# Reading the interface of a minibinder against a DUF3224 protein

The starting design is a helical minibinder of 91 residues. It lies against its target, a DUF3224 domain-containing protein from Pseudoclavibacter, mainly through helices 2 and 4.

Target sequence: MRAESSFTIEAWDANGRAVGIETAAPLGGAFIVRAISGGDIEGRSEVLFAGAFNEKHGSGTYVAIDAFEGSIAGRTGTLAFWHANTVARGRPAAGGGVLHVVPDSGTGELTGASGTGEIIARGDDHTLVLQIEFDGADDVEIDGEVFAGEVEAGSSKSEA

Starting binder sequence: MTLEEIKEKVRRIAENPDEDAPKQLKAVLKEIWRYIKQDSDLYEDEDLENKYNFASWYAMMLMARPKDNAAEEMADAIFSLIRFVKEREAR

Predicted starting complex, target first:
């Protein structure tokens, strides 16, 4: 299913140790808080962000991983997703944007969530889009085992 | 707020930066976006959007990697953005 909402950044803090190795695209890391509302997704996320940018050429990459708490299409819980984007010389790189739900990161009604998505930026107007499925949660929870619900006897299964 | 007022604000922040200067300059980027949104020709200009997005991400990186001259680098990027907005207004 598709879920989308706008978000704003409510906090932005430099976090962590200074990076000593300097490339032509110096690396930095931050802690971010997003407020997500106005659509199918309501809540907040806390984010570990890393970016490396060359201002002179207008090129760079960020990567981020969010810990979300709230609701998605009326399902309440927590979820993790990571995303990245690359720009090359002032333009989005071909195939540059990605977002993936972290497998098995869901809790509560978000248990068993998986999927993809994207961050859409129109300047300061940001949209979070998730293409998300919940098939793994309801099929698996009754067996109570680690990766999949095929546990027949409740004994430990060795899943290497 | 006009672009000239925003430009003067940037100059003042960068002239004697304190530890909050990067956050203040990031807030100025929000003011620039509000200015852009009030004019549909600017708002629908993809080159301007790309220029803005880069400036915003670059500022994000500078706040994520505080440097002795981060406020100066942010201000330079914002001045470049303001100049681009003015050029697009004049078309």
């Amino acid at each position: 299913m598709r879920a989308e909402s706008s978000f704003t950044i409510e906090a932005w803090d430099a976090n962590g140790r200074a990076v000593g190795i300097e490339t032509a695209a110096p690396l930095g890391g931050a802690f971010i808080v997003r407020a997500i509302s106005g659509g199918d997704i309501e809540g907040r996320s806390e984010v570990l962000f890393a970016g490396a940018f060359n201002e002179k050429h207008g090129s760079g990459t960020y990567v981020a991983i969010d810990a979300f708490e709230g609701s998605i299409a009326g399902r309440t819980g927590t979820l993790a997703f990571w995303h990245a984007n690359t720009v090359a010389r002032g333009r989005p790189a071909a195939g540059g944007g990605v977002l993936h739900v972290v497998p098995d990161s869901g809790t509560g009604e978000l248990t068993g969530a998986s999927g993809t998505g994207e961050i859409i930026a129109r300047g300061d107007d940001h949209t979070l889009v998730l293409q998300i499925e919940f098939d793994g949660a309801d099929d698996v929870e009754i067996d109570g085992e680690v990766f999949a619900g095929e546990v027949e006897a409740g004994s430990s299964k060795s899943e290497a | 707020m006009t672009l000239e007022e925003i430009k003067e604000k940037v100059r003042r922040i960068a002239e004697n930066p304190d530890e909050d200067a990067p956050k203040q300059l990031k807030a100025v980027l929000k003011e620039i976006w509000r200015y852009i949104k009030q004019d549909s020709d600017l708002y629908e200009d993809e080159d301007l959007e790309n220029k803005y997005n880069f400036a915003s991400w670059y500022a994000m990186m500078l706040m994520a990697r505080p440097k002795d001259n981060a406020a100066e680098e942010m201000a330079d990027a914002i001045f470049s953005l303001i100049r681009f907005v003015k050029e697009r207004e004049a078309r």

Binder helix 2 presents Lys30, Trp33 and Lys37 to the target's charged Arg122–Gly123–Asp124–Asp125 segment. Helix 4 begins beside that segment, then runs across the target's strands, laying Trp57, Met60, Met61 and Met63 on a surface that includes the target's Trp12, Phe49 and Phe53.

All structures and binding effects here are model predictions, not experimental findings. Each trial mutates the baseline, meaning the best design so far, and is compared with it.

## Trial 1: W33Y

With W33Y applied, binding is predicted to weaken. The binder's Trp33, on helix 2, rests against target Arg122, Gly123 and Asp124 and donates a hydrogen bond to Asp125. Tyrosine covers the same stretch but bonds to the backbone of Arg122 instead. Nearby, binder Glu49 loses its salt bridge to Arg122, and binder Tyr52 loses touch with Asp124. These small rearrangements do not establish a single cause.

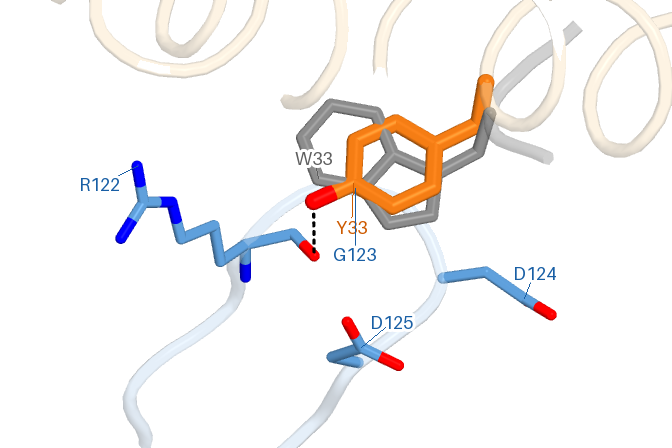
W33Y beside target Arg122 through Asp125, with the old side chain in gray, the new one in orange and target residues in blue. Each close-up shows one of several predicted models, with close polar atoms joined by dashes; the text goes by what most predictions agree on, which may be fewer bonds.

## Trial 2: M60K

The predicted affinity of the M60K variant comes out even with the baseline, so Met60 stays. This helix 4 methionine touches target Trp12 and Phe49. Lysine keeps only Trp12, while binder Met61 picks up Phe49. Lysine's long hydrocarbon stem can plausibly stand in for part of a methionine.

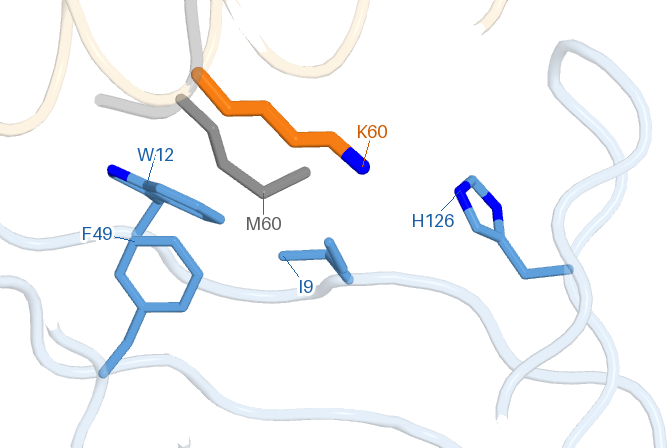
M60K with target Ile9, Trp12, Phe49 and His126.

## Trial 3: W33K/M63K

The modelled effect of W33K/M63K on affinity is strongly detrimental. The pair removes both the indole lying on the target's Arg122–Asp125 segment and the helix 4 methionine lying on target Trp12. The variant cannot be placed reliably on the target, so there are no new contacts to interpret, and neither lysine can be blamed alone.

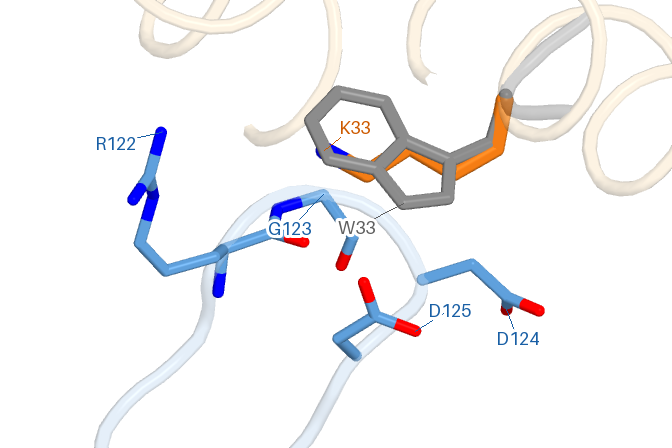
W33K, with the variant laid onto the earlier design's pose, near target Arg122 through Asp125.

## Trial 4: W33D

Compared with the baseline, W33D produces equivalent predicted binding, and Trp33 is retained. Aspartate gives up the contact with target Arg122 and the bond to Asp125, but still touches Gly123 and Asp124 and bonds to the latter's backbone. It also puts negative charge near both target aspartates, normally a penalty.

Gains elsewhere, including a salt bridge from binder Lys67 to target Glu22, may compensate. Still, the contacts do not clearly explain why aspartate is tolerated when the more conservative tyrosine is not.

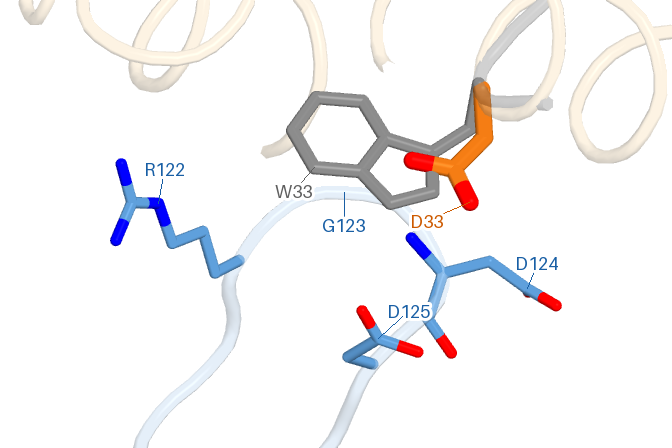
W33D with target Arg122, Gly123, Asp124 and Asp125.

## Trial 5: K37H/Y52L

K37H/Y52L seems, in the model, to diminish affinity sharply. In the baseline, binder Lys37 on helix 2 forms a salt bridge with target Asp125, and binder Tyr52 on helix 4 lies against Gly123 and Asp124. Histidine is shorter than lysine and mostly neutral, while leucine lacks a flat ring. Either change could matter, but no dependable binding arrangement emerges and their effects cannot be separated.

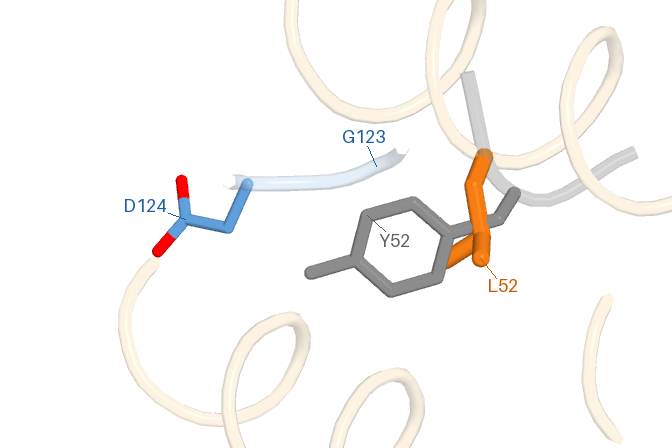
Y52L beside target Gly123 and Asp124.

## Trial 6: Y52Q

With Y52Q applied, binding is expected to strengthen, and this variant becomes the baseline. Glutamine keeps tyrosine's contact with target Gly123 but no longer reaches Asp124. Binder Tyr43 gains a hydrogen bond to target Arg122, and binder Asn53 settles against Ala121. Binder Lys30 trades its salt bridge with Asp124 for simple packing.

Since position 52 itself touches less, the benefit may be indirect: tyrosine perhaps keeps its neighbours from their best fit.

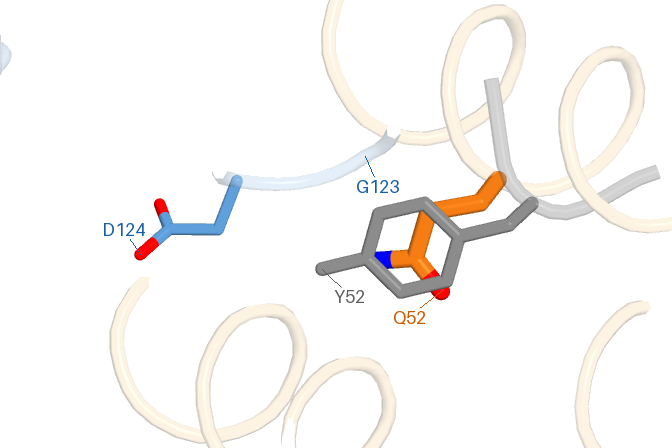
Y52Q beside target Gly123 and Asp124.

## Trial 7: F54Y/M61F

The F54Y/M61F variant comes out ahead in predicted affinity, and both helix 4 mutations are carried forward. Binder Phe54 lies against target Phe53, Glu55, Gly58, Ser59 and Val87. Tyrosine keeps Gly58 and uses its hydroxyl to bond to the backbone of Glu55.

Binder Met61 touches target Leu27, Gly28, Gly51 and Phe53 and makes a backbone hydrogen bond with Gly29. Phenylalanine instead sits against Pro26, Leu27 and Phe53, a nonpolar group well suited to an aromatic ring. The whole binder also shifts, bringing its Glu49 to target Gly123 and its Asn50 to Gly90. The credit belongs to the pair.

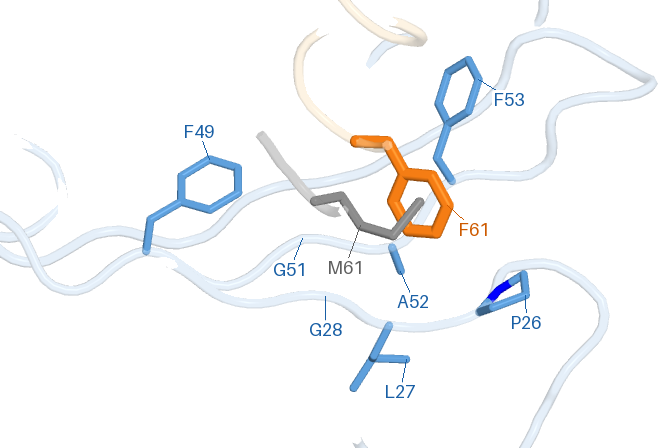
M61F among target Pro26, Leu27, Gly28, Phe49, Gly51, Ala52 and Phe53.

## Trial 8: F61Y

For F61Y, the computed effect on affinity is severely detrimental, so Phe61 stays. Tyrosine keeps target Pro26 and Phe53, exchanges Leu27 for Gly51 and Ala52, and bonds to the Pro26 backbone. Farther along the helix, binder Glu49 and Asn50 lose the contacts they have just gained.

A likely reading is that fitting a hydroxyl into this nonpolar site disturbs the seating of the helix. A new hydrogen bond need not repay the cost of taking a polar group out of water.

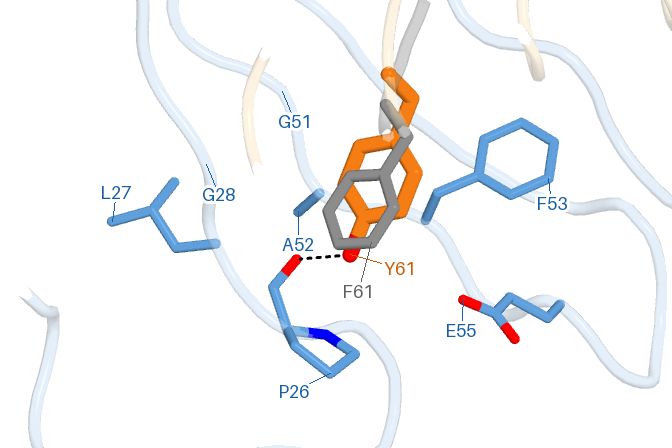
F61Y among target Pro26, Leu27, Gly28, Gly51, Ala52, Phe53 and Glu55.

## Trial 9: M63S

M63S produces looser predicted binding than the baseline and is dropped. Both methionine and serine touch target Trp12 and bond to it through the binder's backbone. Serine, however, offers far less nonpolar surface to the indole, which probably explains the loss. Binder Phe61 also slips off target Leu27, and binder Asn50 off Gly90.

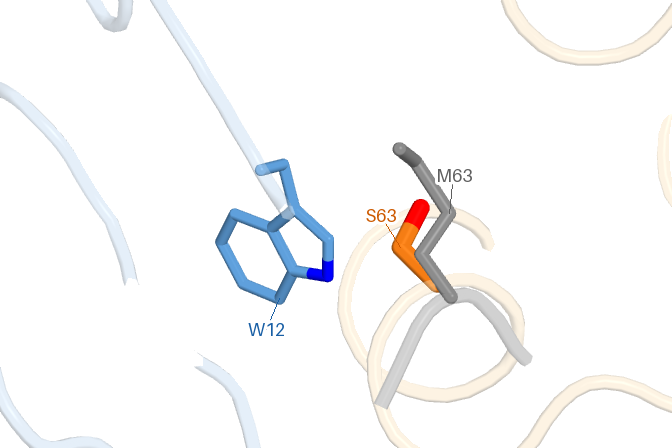
M63S against target Trp12.

## Trial 10: W33Y/F61H

W33Y/F61H is predicted to diminish affinity greatly. Binder Tyr33 spans target Arg122 through Asp125 and keeps tryptophan's bond to Asp125, though not its bond to the Arg122 backbone. Binder His61 holds only target Phe53, giving up Pro26 and Leu27. A salt bridge appears between binder Asp47 and target Arg91, without rescuing the design.

The result fits a dislike of polar rings at position 61, but W33Y is unfavourable alone in trial 1, so histidine's share is uncertain.

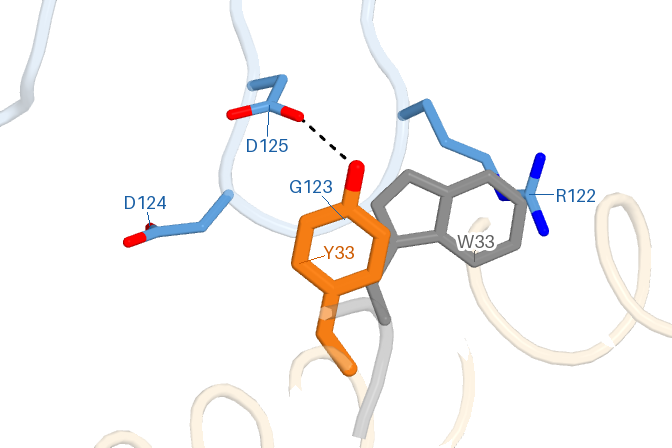
W33Y with target Arg122, Gly123, Asp124 and Asp125.

## Trial 11: E49A

With E49A applied, binding is expected to hold steady, and the baseline keeps Glu49. This helix 4 glutamate forms a salt bridge with target Arg122 and bonds to the Gly123 backbone; alanine merely touches Arg122. Binder Glu46 takes over the salt bridge, suggesting that a neighbouring acid can cover for the missing one.

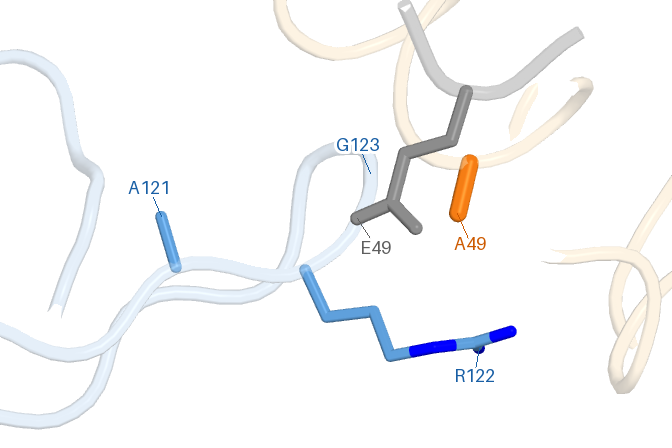
E49A near target Ala121, Arg122 and Gly123.

## Trial 12: Q52F

In predicted affinity, the Q52F variant comes out ahead and becomes the baseline. Glutamine touches only target Gly123, whereas phenylalanine extends over Asp124 too. Binder Lys30 also comes to rest on Asp124, and binder Tyr54 on target His57.

Glycine leaves its backbone exposed, a good surface for a flat ring. The original tyrosine reaches the same residues yet is outdone by glutamine, so its hydroxyl may be the liability. That inference is tentative, because positions 54 and 61 have changed in between.

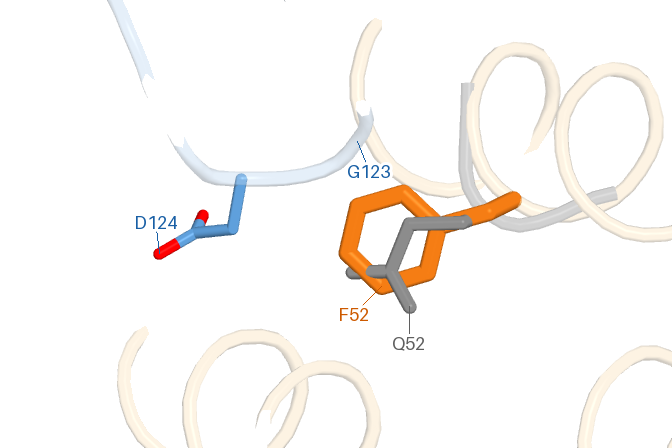
Q52F beside target Gly123 and Asp124.

## Trial 13: A64S

No effect on affinity is expected from A64S, and Ala64 remains. At the end of helix 4, this alanine nestles against target Trp12, Gly28, Gly29 and Phe49, with a backbone-to-backbone hydrogen bond to Gly29. Serine preserves that arrangement, except that its Trp12 contact becomes a hydrogen bond. Both side chains are apparently small enough for the close approach.

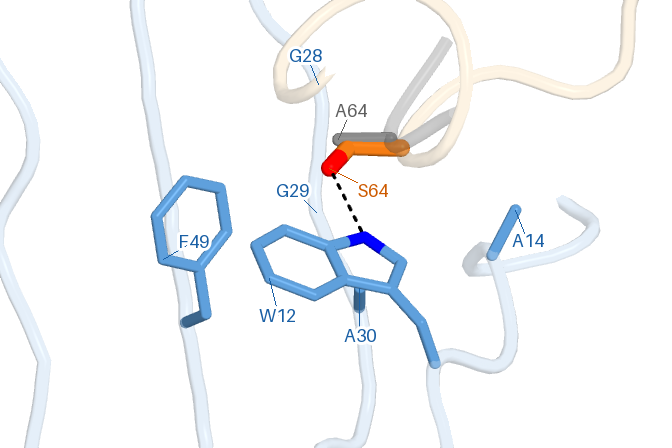
A64S among target Trp12, Ala14, Gly28, Gly29, Ala30 and Phe49.

## Trial 14: W57N/F61M

W57N/F61M produces looser modelled binding than the baseline and is not kept. Binder Trp57 spreads across target Phe53, Gly60 through Tyr62, and Asn85 through Val87; asparagine reaches only Phe53. Binder Met61 keeps Phe53 but moves from Pro26 and Leu27 toward Phe49, Gly51 and Ala52. Binder Asn50 and Asn53 also let go of the target's Gly90 loop. Losing the broad indole is a plausible cause, though this pair does not isolate it.

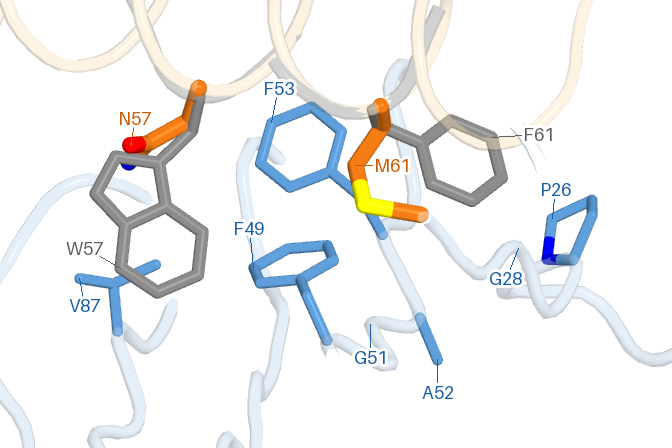
F61M and W57N with target Pro26, Gly28, Phe49, Gly51, Ala52, Phe53 and Val87.

## Trial 15: Y58F

Y58F seems to leave predicted affinity intact, so Tyr58 stays. On helix 4, both rings lie against target Phe53 and Glu55, but only tyrosine can hydrogen-bond to Glu55. Binder Phe61 meanwhile shifts from target Pro26 and Leu27 toward Phe49 and Gly51. The hydroxyl at position 58 appears dispensable.

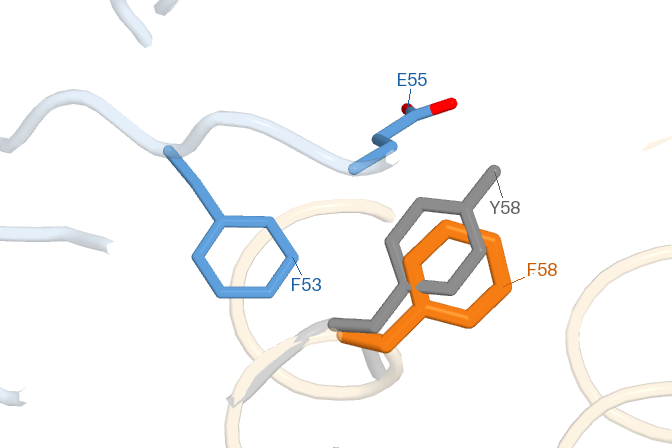
Y58F against target Phe53 and Glu55.

## The best design

The best design is the trial 12 variant, which differs from the start by Y52F/F54Y/M61F. It is predicted to bind far better than the starting design, with a confidently modelled interface.

Final binder sequence: MTLEEIKEKVRRIAENPDEDAPKQLKAVLKEIWRYIKQDSDLYEDEDLENKFNYASWYAMFLMARPKDNAAEEMADAIFSLIRFVKEREAR

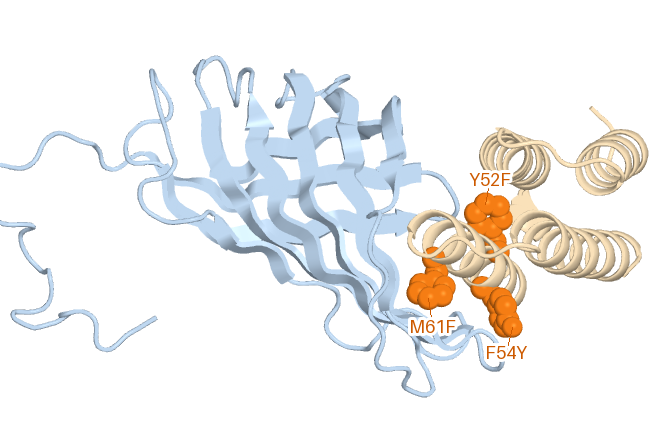
The final complex, with the target in pale blue, the binder in pale orange and the side chains that differ from the start as orange spheres.

## What this target wants from a binder

The predictions favour an aromatic face on binder helix 4: Phe52 over target Gly123 and Asp124, Trp57 across the strands, and Phe61 against target Pro26, Leu27 and Phe53. Binder Tyr54, introduced together with Phe61, bonds to the target backbone at Glu55 and Lys56. Toward the helix's end, they favour methionine over serine at position 63, against target Trp12, and accept either small residue tried at 64.

On helix 2, binder Lys30, Trp33 and Lys37 meet the target's Arg122–Asp125 segment, although aspartate can replace the tryptophan and neither lysine is tested alone. The binder also tolerates alanine at 49, phenylalanine at 58 and lysine at 60, with no predicted gain.

The predictions argue against tyrosine at binder position 61 above all, against tyrosine at 33 and serine at 63, and against the pairs W33K/M63K, K37H/Y52L, W33Y/F61H and W57N/F61M. On this surface, they generally reward well-placed nonpolar contact more than an extra hydrogen bond.